# Changes to a minibinder against a MerR family regulator

The starting design is a 65-residue, three-helix minibinder that rests against a mostly helical patch of a MerR family transcriptional regulator from Pseudomonadota. All structures and binding outcomes here are computed predictions, not laboratory measurements.

Target sequence, possibly one domain of the protein: MATTPNFLDNALAELLDEQARLTLDDLARSCCMAPGWVIERLEAGLLHGEQAGGHWQFTSATVVRARRLARLESTFDADPELAALTADLIEEVSALRQRLHQLEARLGLMP

Starting binder: SREVREVAALARATGTPIGEKLARAIERNERELDEAAERLGEEEVRVPRANFRGLLRYLHRTLTA

Folding the sequences together gives this model.
Amino acid sequence: MATTPNFLDNALAELLDEQARLTLDDLARSCCMAPGWVIERLEAGLLHGEQAGGHWQFTSATVVRARRLARLESTFDADPELAALTADLIEEVSALRQRLHQLEARLGLMP
Amino acid sequence: SREVREVAALARATGTPIGEKLARAIERNERELDEAAERLGEEEVRVPRANFRGLLRYLHRTLTA
């Protein structure tokens, strides 16, 4: 056992504090948007979160997506649905490219 | 426009339902801008058109990277 518990415990604690328990206010602040902006997109199905004990909780993946939506809307004045479709496609293409890269590595097709 | 056709084609080329939906959405947005220009005049849609072209260039770069 080469790994020390102190380093793993600290890194895990920071990750959990940073990612696992984002509230609605935390998410909105991360996007530089009002909480109402987030609620509207949750109600429209453009963002997803979990409700526990009467409070919203969000993952780091949702933070990344919400920041992308906010950036697209502010930069291009895109309506929320167009911004969400753009984000959907980017996420899908990234996932497909990652799977292709992993397959190529297993088959020895990488340069 | 040519730019819309190119980006729509790139989105459809992904072979995904999301790509098809996005292609249709950008084609619809162009039609809505054209209709608004007919009713309100081209100057009234100048900023929305510029923003839309910016989004199309962003998509083009993203899908061809």

The binder's T14 (helix 1), T16 (the following loop) and I18, K21 and L22 (helix 2) cover target residues L85, D88, L89 and E92. On helix 3, N51, L55 and Y58 gather around target F76, while L59, T62 and L63 meet target T86, I90 and L89. Each step modifies the best design so far, called the parent.

## Step 1: V45R

Binder V45, on helix 3, has no consistent contact with the target. With arginine here, computed binding is about the same, and the parent stays. R45 also fails to engage the target, which probably explains why the added charge matters so little.

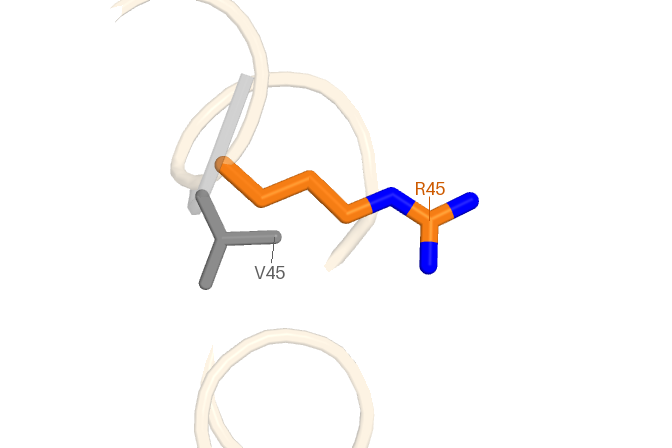
V45R, with the old side chain gray and the new one orange; target residues, blue in close-ups, are too distant to appear. Throughout, dashed lines are the polar contacts of just the one model drawn; some don't hold up in repeat predictions, and the text doesn't count them.

## Step 2: G54I

Isoleucine replaces binder G54, a helix 3 residue that grazes target F76. The predicted effect is strongly negative, and the change is dropped. The variant cannot be placed reliably on the target. Glycine has no side chain, so it may leave room for F76 that isoleucine takes away.

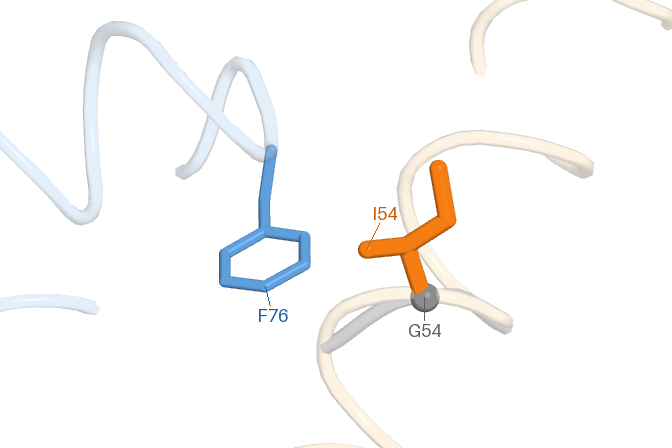
G54I near target F76, with the variant superimposed on the parent's pose.

## Step 3: D34E

This change lengthens an acidic side chain on binder helix 2 that makes no lasting target contact. The modelled interaction is essentially unchanged, so the parent remains. E34 stays out of the interface too. A backbone hydrogen bond appears between binder T62 and target R97, without evident benefit.

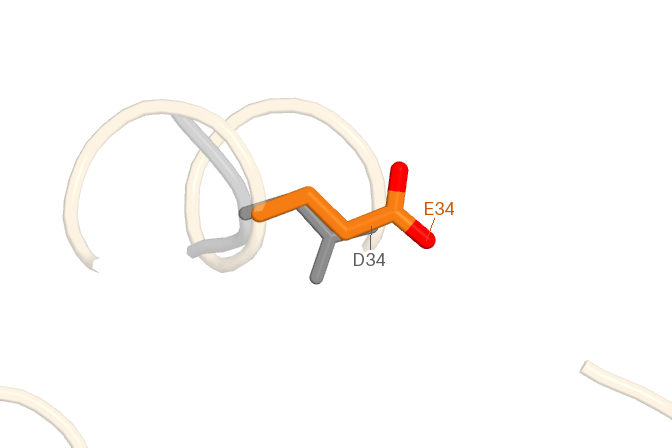
D34E, with no target residue near enough to draw.

## Step 4: R24E, D34E and L55F

Binder R24 and D34 sit on helix 2, outside the interface, while L55 on helix 3 lies against target F76 and L82. Computed binding goes up, and all three changes enter the new parent. Neither glutamate engages the target, and F55 keeps the leucine's partners. Its larger aromatic ring may fill this hydrophobic site better, though this step alone cannot assign the credit.

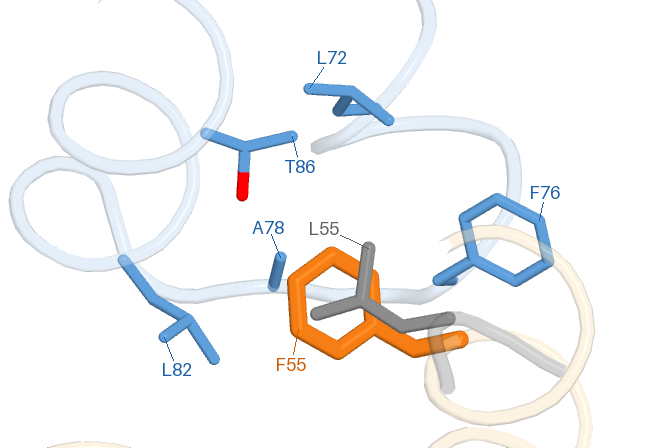
L55F among target L72, F76, A78, L82 and T86.

## Step 5: K21E, E38D and G54Q

On binder helix 2, K21 leans on target L85 and E38 has no regular partner; G54 on helix 3 skims target F76. The variant is expected to be a much weaker binder and is set aside. Its placement is uncertain. Crowding at position 54 would agree with step 2, but the charge reversal at 21 could also contribute.

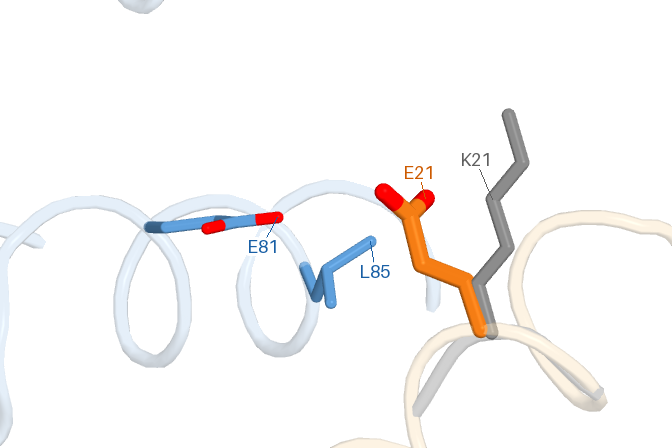
K21E with target E81 and L85, the variant overlaid on the parent's pose.

## Step 6: F55L

Binder F55, in contact with target F76 and L82, reverts to leucine while E24 and E34 remain. The modelled interaction gets much weaker, so F55 is retained. Leucine reaches the same two residues, and binder L22 picks up target T86. This isolates position 55 and points to phenylalanine as the useful part of step 4, probably because its ring buries more surface beside F76.

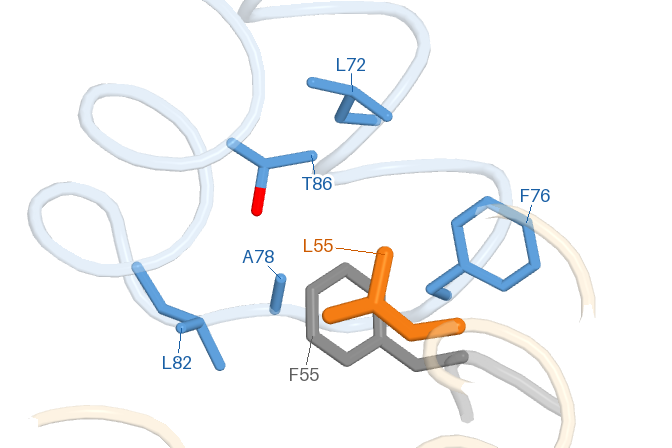
F55L surrounded by target L72, F76, A78, L82 and T86.

## Step 7: T16H

Histidine replaces binder T16, the loop residue resting on target E92. Computed binding goes down sharply, and threonine stays. H16 still meets E92, so the contacts do not explain the loss. The small threonine may simply suit the turn between helices better.

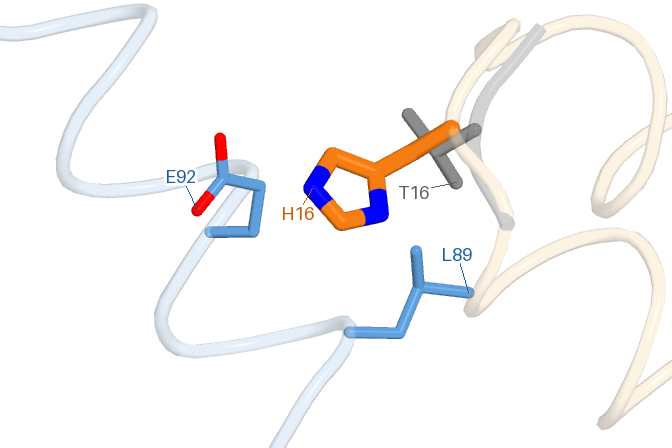
T16H beside target L89 and E92.

## Step 8: L59Y

Binder L59, on helix 3, sits against target T86. Tyrosine has a large negative predicted effect and is not kept. No dependable bound arrangement emerges. A plausible reading is that the long ring and its polar hydroxyl do not fit a space that accommodates leucine.

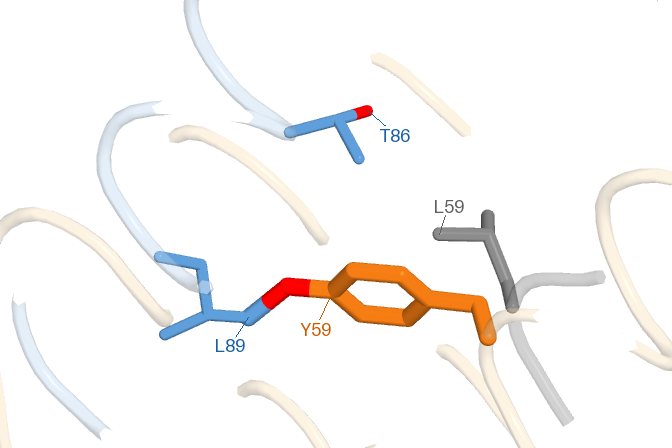
L59Y with target T86 and L89.

## Step 9: G19A, L22M and L63F

On binder helix 2, G19 brushes target L89, and L22 contacts L85 and L89. Binder L63, on helix 3, also meets L89. Together the changes make the modelled interaction weaker, and the parent stands.

A19 still only brushes L89. M22 adds target L82 and T86, and F63 keeps L89 while gaining a backbone hydrogen bond to target R97. However, binder T14 loses L89 and binder L59 loses T86. The larger side chains may gain their contacts by displacing neighbours, though none can be blamed individually.

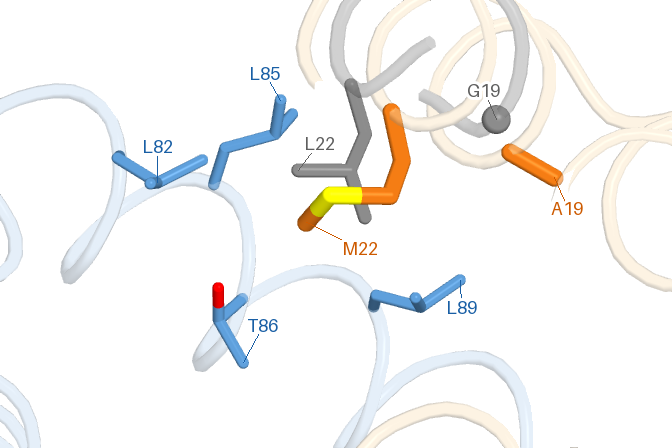
L22M and G19A facing target L82, L85, T86 and L89.

## Step 10: I18P

Binder I18, at the start of helix 2, touches target D88, L89 and E92 in the parent. The proline variant is expected to be a stronger binder and becomes the parent. P18 holds D88 and L89 but lets go of E92, so extra contacts are not the explanation. Proline is often comfortable in a helix's first turn, and its rigid ring may steady this corner while still offering a nonpolar surface.

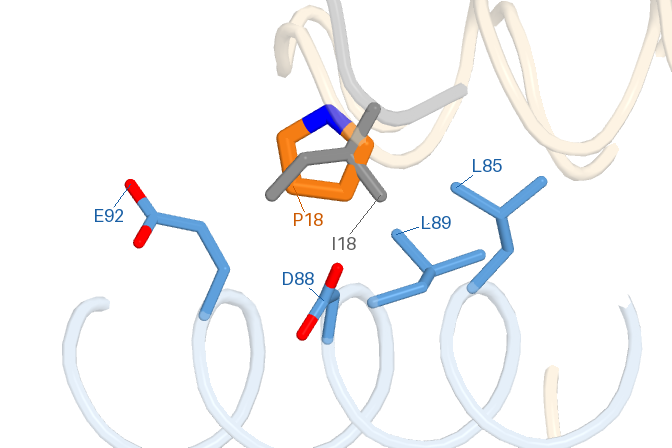
I18P next to target L85, D88, L89 and E92.

## Step 11: T14M, I26M and A65D

Binder T14, on helix 1, contacts target L89 and V93. The binder's I26 (helix 2) and terminal A65 lightly touch target L82 and R97, respectively. Computed binding falls a long way, and none of the changes is carried forward. M14 keeps both partners, M26 loses touch with the target, and D65 remains marginal to R97. Binder L59 also loses target T86, which may reflect a shifted fit, but the responsible change is unclear.

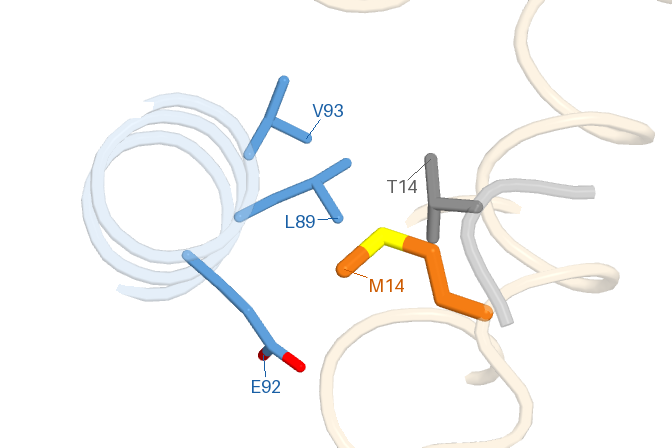
T14M with target L89, E92 and V93.

## Step 12: G54I, L59H and T62W

All three positions lie on binder helix 3: G54 just reaches target F76, L59 meets T86, and T62 meets I90. The modelled interaction gets far weaker, leaving the parent in place. There is no trustworthy pose to inspect. G54I was already damaging alone in step 2, so any further cost of the polar histidine or bulky tryptophan is unknown.

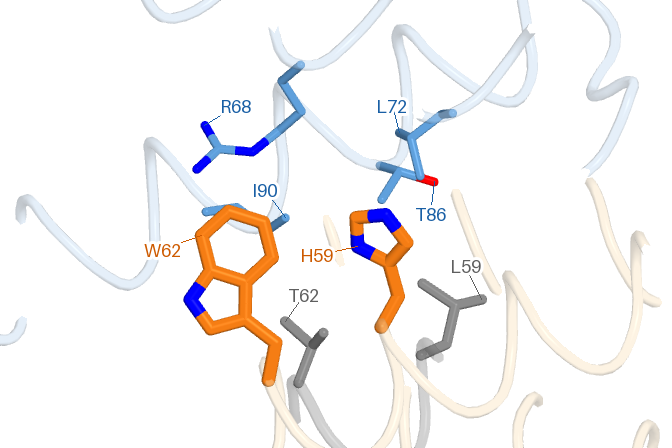
T62W and L59H with target R68, L72, T86 and I90, the variant placed in the parent's pose.

## Step 13: N51V

Valine replaces binder N51, which adjoins target F76 from helix 3. The predicted effect is negative and large, so asparagine stays. V51 still touches F76; elsewhere, binder Y58 gains target I90 and binder L59 loses target T86. Valine branches close to the backbone and may nudge the helix out of position, despite being a hydrophobic partner for F76.

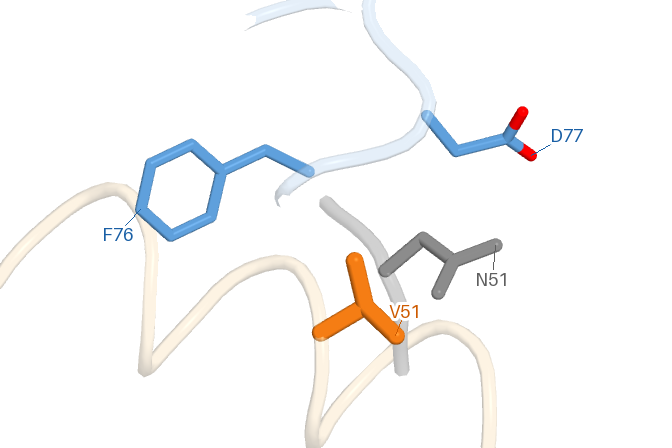
N51V beside target F76 and D77.

## Step 14: Y58L

Binder Y58, on helix 3, spans target L72 and F76. With leucine in its place, the design is expected to be a far weaker binder and is discarded. L58 retains only F76, while binder F55 gains target T86. The shorter side chain probably cannot cover the surface that the tyrosine ring does.

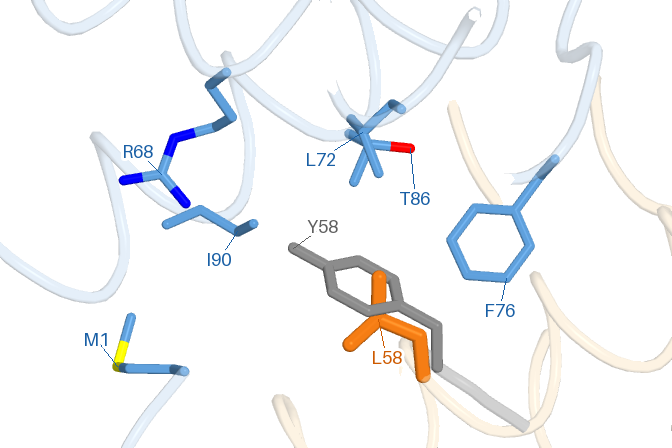
Y58L among target M1, R68, L72, F76, T86 and I90.

## Step 15: L22R, N51Y and L59R

In the parent, binder L22 (helix 2) contacts target L85, while N51 and L59 (helix 3) contact target F76 and T86. Computed binding goes down steeply, and the parent is kept. How the variant would sit is unresolved. Burying two arginines in a largely nonpolar interface is a likely cost, although the tyrosine's effect cannot be separated from theirs.

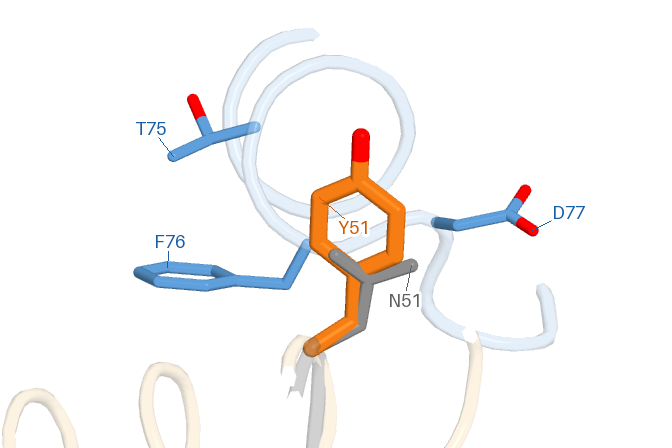
N51Y near target T75, F76 and D77, with the variant superimposed on the parent's pose.

## Step 16: L63I

Binder L63, near the end of helix 3, rests on target L89. Changing it to isoleucine has a roughly neutral predicted effect, and leucine remains. I63 keeps the same partner, and binder P18 gains target E92. The site seems to accept either shape of similarly sized hydrophobic side chain.

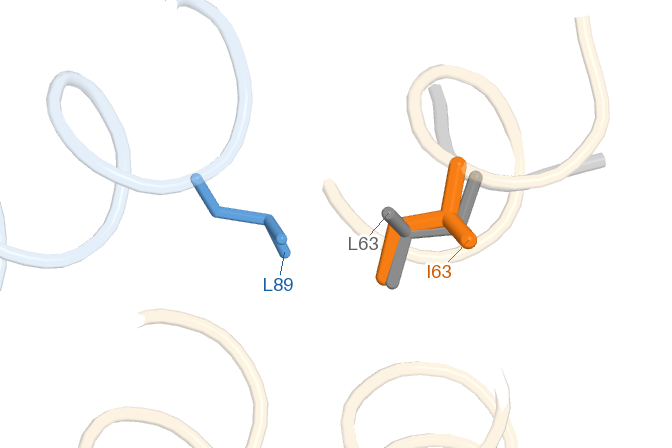
L63I against target L89.

## The final design: I18P, R24E, D34E and L55F

The best design is the parent established in step 10. It has a confidently modelled interface and is expected to be a much stronger binder than the starting design.

Final binder: SREVREVAALARATGTPPGEKLAEAIERNERELEEAAERLGEEEVRVPRANFRGFLRYLHRTLTA

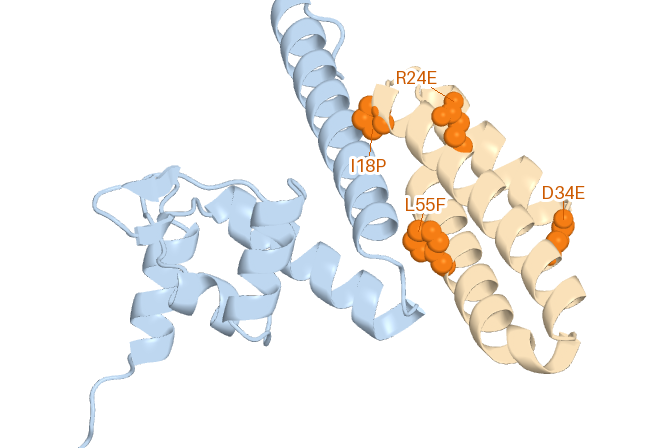
The whole final complex, with the target pale blue, the binder pale orange and the side chains that differ from the start as orange spheres.

## What this target wants from a binder

The predictions favor a close, largely nonpolar fit around target F76 and L89. On the F76 side, they favor aromatic rings at binder positions 55 and 58. In the final model both reach target L72 and F76, with F55 also touching L82, and leucine is a poor substitute for either. Nearby, the models prefer binder N51 to valine, glycine to a bulky residue at 54, and L59 to tyrosine against target T86.

On the L89 side, they favor proline at binder position 18 and threonine over histidine at 16. Binder T14, K21, L22 and T62 complete the interface, though each was changed only in combination, and position 63 takes leucine or isoleucine.

The predictions argue against crowding helix 3 at positions 54 and 59 and, less directly, against replacing interface leucines with charged residues. Single changes outside the interface, at binder positions 34 and 45, make little difference, and new contacts alone are no assurance that computed binding will rise.